Designing an antibody Fv against precorrin-2 dehydrogenase

The surface this antibody covers on precorrin-2 dehydrogenase, an enzyme from Gammaproteobacteria, is a short helix and the loops on either side of it. It has a hydrophobic patch built around a tryptophan, with several glutamates along the rim. All structures and outcomes here come from computer prediction, and none from an assay.

The target sequence, possibly a single domain of the enzyme: MEYLPIFAEVKDRPVLVIGGGEIAARKITFLLRAEAKVHIVAETLMPELAEKVEREEIQWRATVFEEQQLDDVFLVIAATEDDELNQRVYVAAKRALSAGQRRG

The starting Fv: VH: EVQLVQSGAEVKKPGSSVKVSCKASGGNFNLFGLSWVRQAPGQGLEWMGGIFDTRLTANYAQKFQGRVTITADESTSTAYMELSSLRSEDTAVYYCARISLSESGDTSWGQGTLVTVSS VL: NFMLTQPHSVSESPGKTVTISCTRSSGKKIGIFVYWYQQRPGSAPTTVIYRAKNRPSGVPDRFSGSIDSSSNSASLTISGLKTEDEADYYCQSFDLVTMISVFGGGTKLTVL

The two are predicted to dock like this:
């Protein structure tokens, strides 16, 4: 069995998921299959995700997205039904990459 | 670390209402994970309710449903607990507490507010 | 809703170890959202364990927490007991689906 390239890119790396509903649950299922270290930021968690936090399969890092949370993650995924929040996450992620590139 | 400062003691008559405030300051402040807990004289701690989302909506223990209202004002970093239809058995110390459900581990307790209900 | 049952009192000598149990009533299994509080007479509670086994900054490492799924309980263990550990101890647990919480009845620890 050969590894898929996407599994190799996130395996054992910290991935931040913004959202606690069905969209986030589907992304997290994929990320866990790829063996990522999943952290979640959400105000509330649907039952499936709450159970995963209780079993320590994922980590509930915070309830509110803050740009500094991007400092120690490999990837951030905006997984809410709130398009404005998803856009804020995207813009913050681009700023974090631009700041790092200016240094080097 | 968040510091929680509550309003002062109150003496109330049966049938009235009381509104206790809890101002949060310092640290990585927010009102999410803020709970209200009471303790009657000589008794244990009793969870009344809390705020656990950015819409500042509250969840309440069944015992207090219909009598308690928990609200918050983000602009002043202050949460409120209002208990109506007071009875003598509502005499207690009322605490606000930050009880973090996330891995951040931010926890703190207010100093408590004594509410005495007597005729 | 669920209940958390604690022993009413425990006692032990200085230097020894004590364990305080917190058992959740039947139904859903106890998870990692268990908290332990210490309360001295006349004072507000302070948190000694959050999320089952974590210590807030400033809490000595002789305080530890654990979960036992087979008995559906959490435990607070205090080793190297000191007279200053004499206090009331409460457990609390959250149900993340309902966002409802309950305290145990409390345990009076006496250090003789």
């Amino acid at each position: 069995m050969e590894y898929l390239p996407i599994f190799a890119e996130v395996k054992d790396r910290p991935v931040l998921v913004i959202g606690g509903g069905e969209i986030a649950a589907r992304k997290i299922t994929f990320l866990l299959r790829a063996e990522a270290k999943v952290h979640i930021v959400a105000e509330t968690l649907m039952p499936e995700l709450a159970e995963k936090v209780e079993r320590e399969e994922i980590q509930w890092r915070a309830t509110v997205f803050e740009e500094q949370q991007l400092d120690d993650v490999f990837l951030v995924i905006a997984a809410t039904e709130d398009d404005e929040l998803n856009q804020r996450v995207y813009v913050a992620a681009k700023r974090a990459l631009s700041a790092g590139q200016r240094r080097g | 670390e968040v510091q929680l400062v509550q309003s002062g003691a109150e003496v109330k008559k049966p049938g009235s209402s009381v509104k206790v405030s809890c101002k949060a300051s310092g640290g990585n402040f927010n009102l999410f994970g803020l709970s209200w807990v009471r303790q009657a004289p000589g008794q244990g701690l009793e969870w009344m309710g809390g705020i656990f989302d950015t819409r500042l909506t509250a969840n309440y223990a069944q015992k207090f449903q219909g009598r308690v209202t928990i609200t918050a004002d983000e602009s002043t970093s202050t949460a409120y607990m209002e208990l109506s239809s007071l009875r003598s058995e509502d005499t207690a110390v009322y605490y606000c507490a930050r009880i973090s459900l996330s891995e951040s581990g931010d926890t703190s307790w207010g100093q408590g507010t004594l509410v005495t209900v007597s005729s | 809703n669920f209940m958390l049952t604690q022993p009413h009192s425990v006692s032990e000598s200085p230097g020894k170890t004590v364990t305080i149990s917190c058992t959740r009533s039947s139904g859903k299994k106890i998870g990692i959202f268990v908290y332990w509080y210490q309360q001295r007479p006349g004072s507000a509670p302070t948190t000694v364990i959050y999320r089952a086994k974590n210590r807030p900054s400033g809490v000595p490492d002789r305080f530890s927490g654990s979960i036992d799924s087979s008995s559906n309980s959490a435990s607070l263990t205090i080793s190297g007991l000191k007279t200053e550990d004499e206090a009331d101890y409460y457990c609390q647990s959250f149900d993340l689906v309902t966002m409802i919480s309950v305290f145990g009845g409390g345990t009076k620890l006496t250090v003789l």

Binder residues are marked HC or LC for the heavy or light chain, and are numbered sequentially along each chain. At the start, HC L101, HC S102 and LC L96 gather around target W60, while LC I32 and LC F33 cover target V53. At the rim, LC K28 and LC K53 form salt bridges with target E54 and E56 respectively, and HC T54 hydrogen bonds to target E43. Each candidate is made from, and compared with, the best design so far, which I call the working design.

The first candidate is HC D53I + HC L101I. The aspartate only grazes target E43 and T44, while the leucine rests against target W60. This sequence is predicted to bind more loosely, and it has no reliable docked structure. Isoleucine branches closer to the backbone than leucine and may fit the tryptophan less well, though either mutation could be responsible.

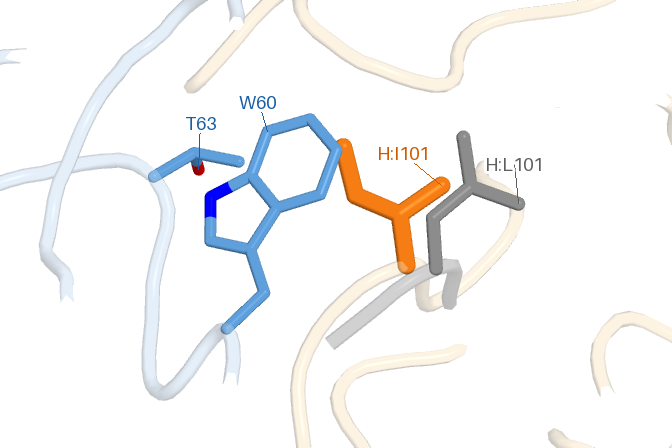
HC L101I beside target W60 and T63, with the old side chain in gray, the new one in orange and target residues in blue. These views use one predicted model apiece and draw its polar contacts as dashes; the text counts only contacts that most of the models share.

Next is LC F33K + LC V97Y. The phenylalanine lies against target V53 and E54, and the valine against target P47. For this variant, predicted affinity declines, and the binder's placement is uncertain. Lysine may be a poor cover for V53 even with acids nearby, and tyrosine may be too bulky beside the helix.

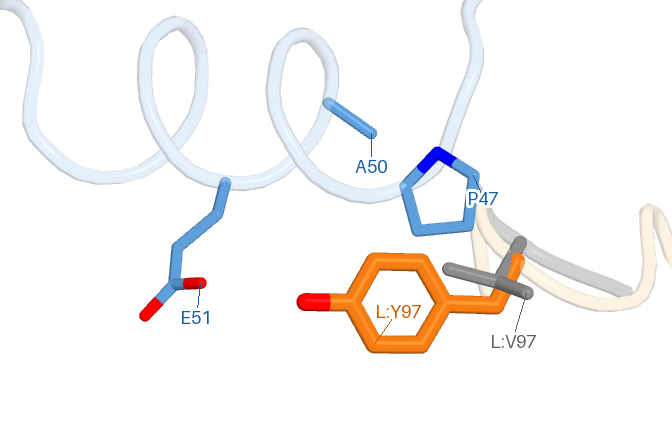
LC V97Y with target P47, A50 and E51.

HC N28R + LC R51P changes marginal contacts: the asparagine brushes target E66, and the arginine target V53 and W60. The pair seems to hurt modelled binding. With no trustworthy complex to inspect, I can only suggest that proline distorts CDR-L2, the loop that also carries LC K53 and its salt bridge.

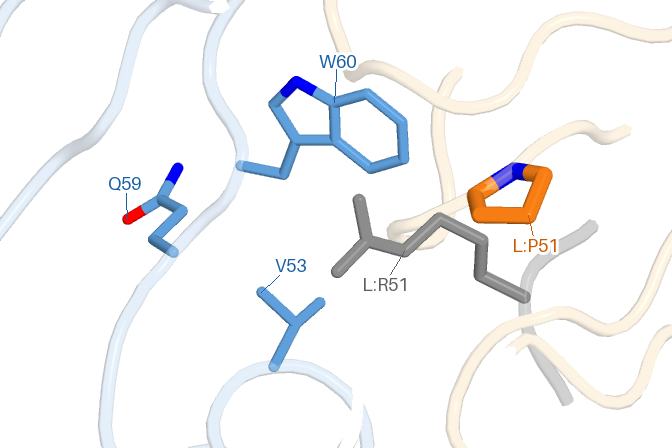
LC R51P with target V53, Q59 and W60.

HC E103Y + LC L96W introduces aromatic rings. The glutamate leans on target Q59 and makes a main-chain hydrogen bond with target W60, and the leucine contacts target A50 and W60. The affinity prediction goes down, and no clear binding mode emerges. Tryptophan may be too large for the space that leucine fills.

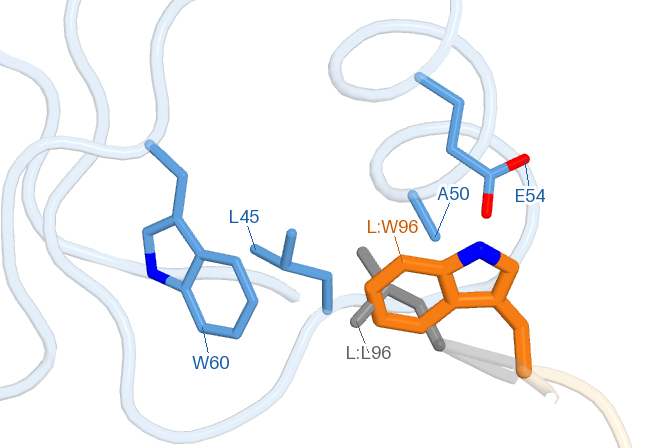
LC L96W, overlaid on the earlier design's pose, with target L45, A50, E54 and W60.

In HC F32P + LC I32L, the phenylalanine being replaced just reaches target T63, and the isoleucine sits on target V53 and E56. By the model's reckoning, this is a weaker binder than the working design. Its contacts cannot be read with confidence, but proline could bend CDR-H1, and leucine's different branching could alter the fit at V53.

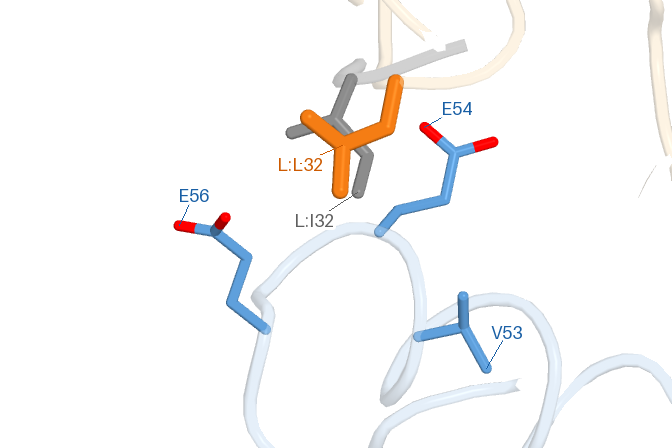
LC I32L with target V53, E54 and E56.

HC F32Y + HC S104T adds a hydroxyl to that same phenylalanine near target T63, and a methyl to a serine that grazes target R61. The resulting sequence is expected to bind less tightly, and it cannot be placed reliably. Such faint original contacts do not explain the loss.

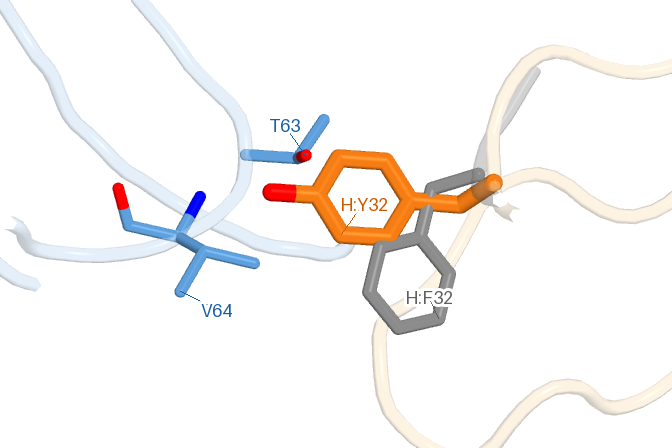
HC F32Y, overlaid on the earlier design's pose, with target T63 and V64.

HC T54A + LC K28I replaces the threonine that hydrogen bonds to target E43 and the lysine that pairs with target E54. Computed affinity falls for this variant, with no dependable structure. Neither new side chain can hydrogen bond or carry a charge, so the likely cost is leaving those glutamates without their partners.

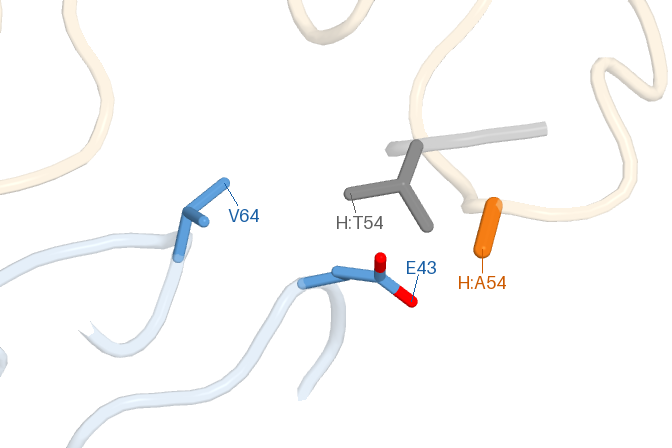
HC T54A with target E43 and V64.

HC L101Y + LC R51T alters the leucine on target W60 and the arginine that skims target V53 and W60. In the prediction, these mutations appear to harm binding and leave the docking unresolved. Both isoleucine and tyrosine have now lost ground at HC 101, which hints that leucine's shape matters, although neither was tested alone.

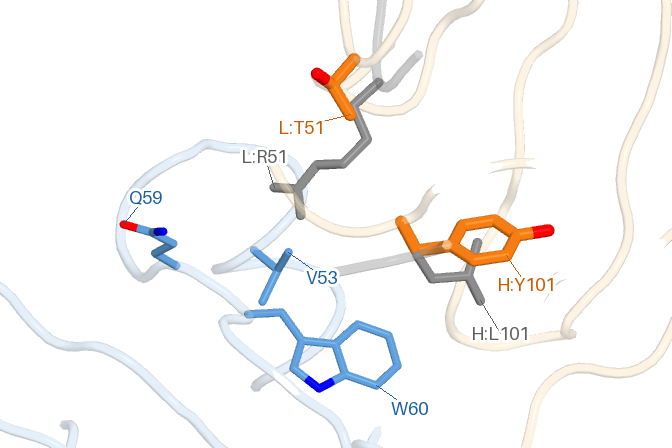
HC L101Y and LC R51T with target V53, Q59 and W60.

HC S102P + LC F33Y changes the serine against target W60 and the phenylalanine against target V53 and E54. Predicted affinity goes up, and this becomes the working design.

The proline touches target A62 as well as W60, and the tyrosine stays on V53. LC L96 shifts from target A50 toward V53 and E54. In exchange, HC E103 loses its main-chain bond to W60, and HC D53 comes close to the similarly charged target E43. Proline may stiffen CDR-H3 in a useful shape while adding nonpolar surface, but its contribution cannot be separated from the tyrosine's.

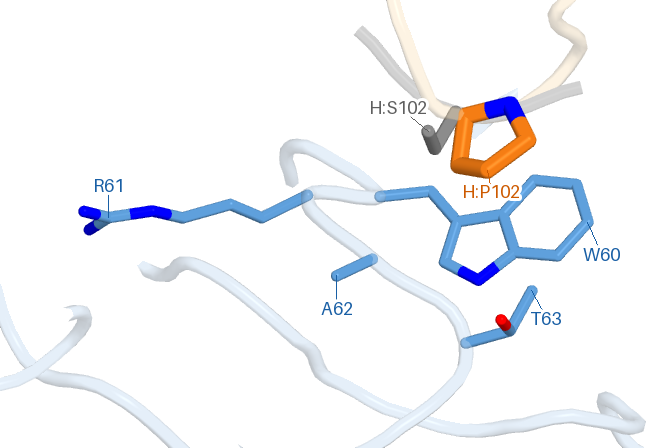
HC S102P with target W60, R61, A62 and T63.

Then comes HC F32Y + LC L96D. The phenylalanine now rests on target T63. The leucine nestles among target V53, E54 and W60, with a backbone hydrogen bond to E54. The model rates this candidate a far weaker binder than the working design and finds no convincing placement. Aspartate would put a negative charge into a hydrophobic patch beside a glutamate, which is probably costly, though HC F32Y has appeared in a weaker candidate before.

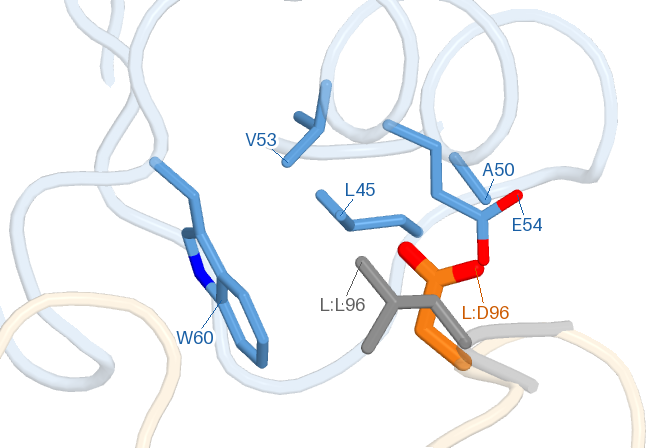
LC L96D, overlaid on the earlier design's pose, with target L45, A50, V53, E54 and W60.

HC R55Y + LC Y33R swaps out an arginine lightly touching target E43 and the tyrosine on target V53. This sequence is predicted to hold the target more loosely. The Fv also docks differently, with HC Y55 against target E66 and Q68, and LC R33 forming salt bridges to target D82 and E84. As with lysine earlier, a positive charge at LC 33 seems ill suited to the original patch, and new salt bridges elsewhere need not mean a better interface.

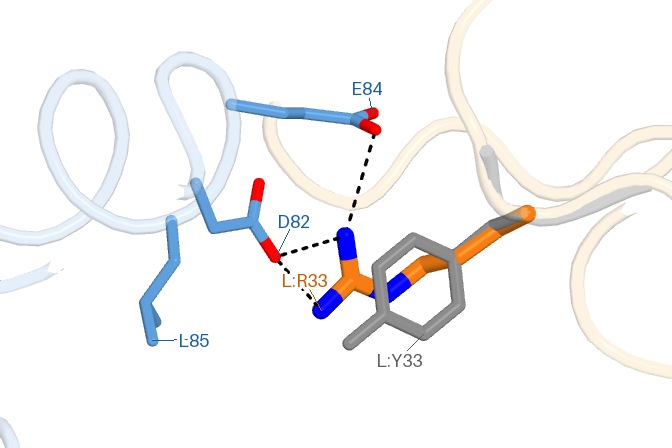
LC Y33R with target D82, E84 and L85, the old binder overlaid on the new pose.

HC T54R + LC L96V revisits the threonine bonded to target E43 and the leucine among target V53, E54 and W60. For this variant, modelled affinity declines. The arginine gains a salt bridge to E43 and reaches target V64. The valine keeps E54 and touches target A50, as does LC V97, but it falls short of V53 and W60. Losing that hydrophobic contact plausibly outweighs the new charge pair.

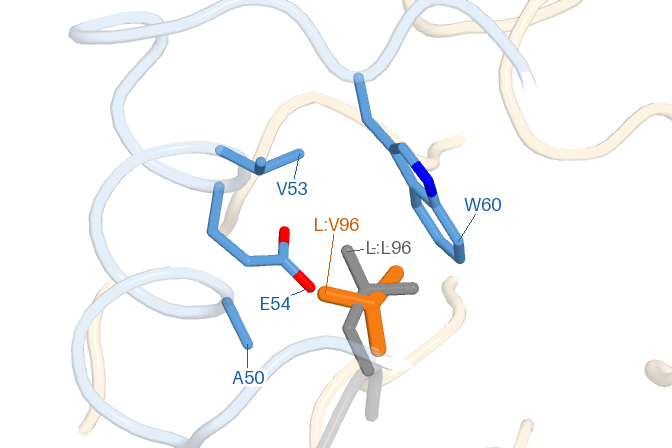
LC L96V with target A50, V53, E54 and W60.

HC D53N + LC Y33V replaces the aspartate close to target E43 and the tyrosine on target V53. The pair seems to make little difference to predicted binding, so the working design stays. Asparagine lies against E43 without the charge repulsion, while valine contacts target E54 and forms a backbone hydrogen bond with it. Both mutations may be neutral, or a gain may cancel a loss.

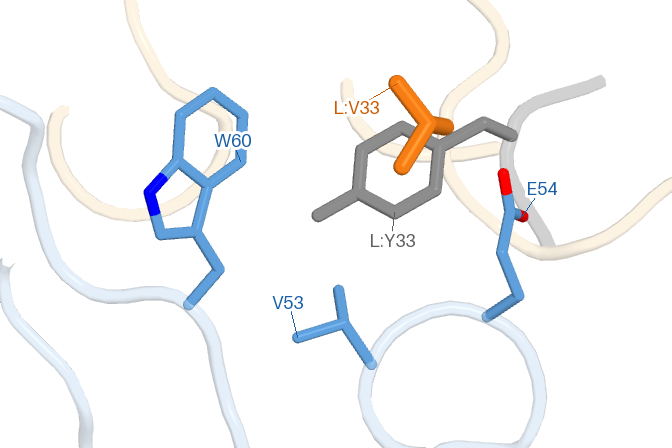
LC Y33V with target V53, E54 and W60.

LC K29E + LC M99K changes a lysine that grazes target R55 and a methionine with no persistent target contact. The affinity prediction rises, and both mutations are carried forward.

Neither new residue holds a steady contact with the target. Elsewhere, HC T54 picks up target T63, LC Y33 picks up target E54, LC L96 regains target A50, and HC D53 no longer crowds target E43. Reversing a positive charge near target R55 may help, or the loops may settle differently, but the effect looks indirect.

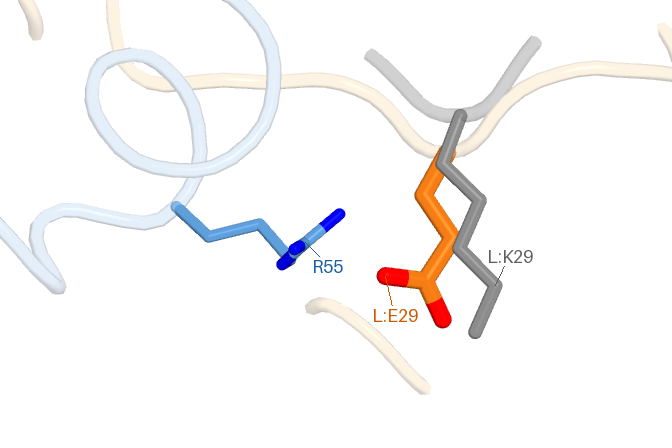
LC K29E with target R55.

HC T107V + LC I100L alters CDR-H3 and CDR-L3 residues that have no lasting contact with the target. By the model's estimate, this is about as good a binder as the working design, and it is not adopted. The new side chains also stay off the target. HC L101 regains its contact with target W60, which had lapsed, evidently without enough benefit to change the result.

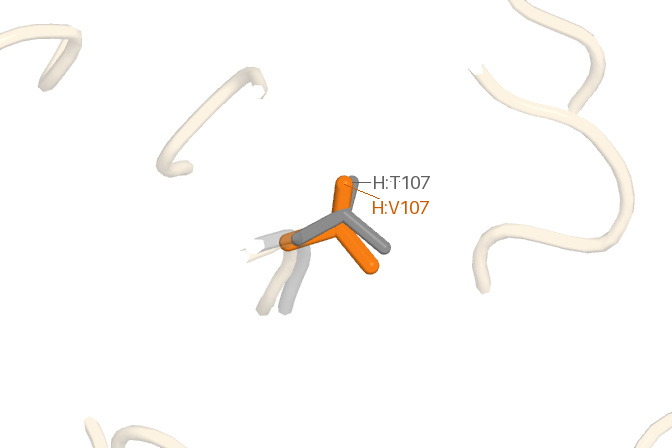
HC T107V, with no target residue near enough to draw.

In HC T54N + LC V97H, the threonine hydrogen bonds to target E43 and lies against E43 and T63, while the valine skims target P47, A50, E51 and E54. This sequence is predicted to bind far more loosely. Asparagine still touches E43 but loses the hydrogen bond and T63, and histidine settles on P47. Threonine's compact pairing of hydroxyl and methyl may be hard to replace, and a ring at LC 97 may fit poorly, as suspected for tyrosine.

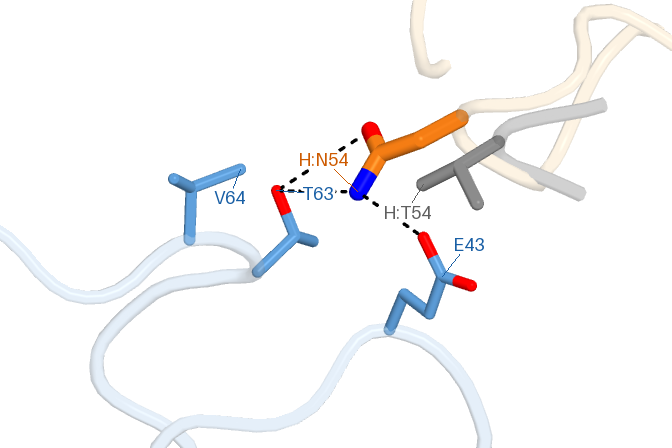
HC T54N with target E43, T63 and V64.

HC F29S + HC T107V changes a CDR-H1 phenylalanine and the same CDR-H3 threonine as before, neither in regular contact with the target. Computed affinity improves, and this becomes the working design. The new residues remain out of contact, and HC L101 again meets target W60. Since that also happened with HC T107V + LC I100L, the contacts do not explain the gain. HC F29S may let CDR-H1 rearrange, but it was never tested alone.

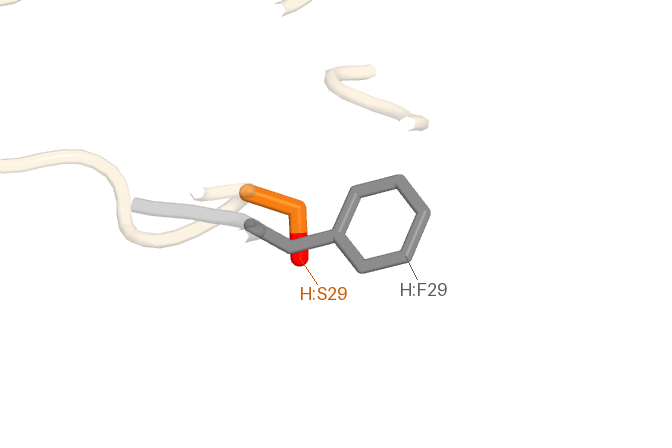
HC F29S, with no target residue near enough to draw.

That candidate is the best overall, and it is predicted to bind far better than the start. It carries HC F29S + HC S102P + HC T107V + LC K29E + LC F33Y + LC M99K.

The final sequence: VH: EVQLVQSGAEVKKPGSSVKVSCKASGGNSNLFGLSWVRQAPGQGLEWMGGIFDTRLTANYAQKFQGRVTITADESTSTAYMELSSLRSEDTAVYYCARISLPESGDVSWGQGTLVTVSS VL: NFMLTQPHSVSESPGKTVTISCTRSSGKEIGIYVYWYQQRPGSAPTTVIYRAKNRPSGVPDRFSGSIDSSSNSASLTISGLKTEDEADYYCQSFDLVTKISVFGGGTKLTVL

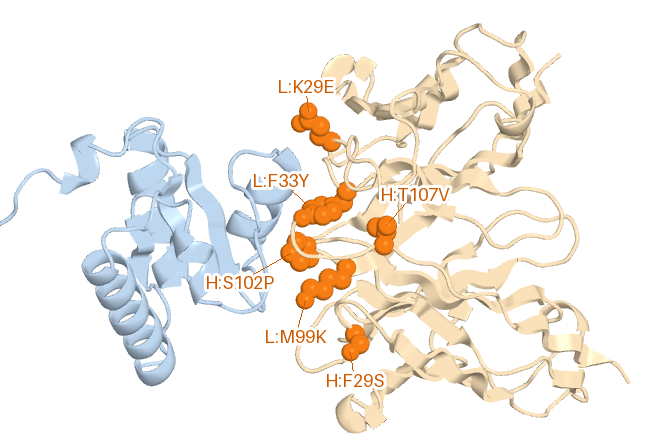
The whole final complex, with the target in pale blue, the binder in pale orange and side chains that differ from the start as orange spheres.

Since mutations always came in pairs, the preferences at single positions are inferences. The predictions favor a closely fitted hydrophobic cover over target V53 and W60: leucine at LC 96 and HC 101, proline at HC 102, phenylalanine at HC 32, and an uncharged residue such as tyrosine at LC 33. Beside this patch, HC E103 and HC S104 make main-chain hydrogen bonds along target W60 and R61. At the acidic rim, the favored arrangement is threonine at HC 54 for target E43, lysines at LC 28 and LC 53 for target E54 and E56, and LC I32 lying against those last two glutamates.

The predictions argue against a charged, shorter or much larger side chain at LC 96, a positive charge at LC 33, rings at LC 97, and proline at HC 32 or LC 51. They also favor exploring loop positions just outside the contact surface, where a mutation may improve the fit of the residues that do touch the target.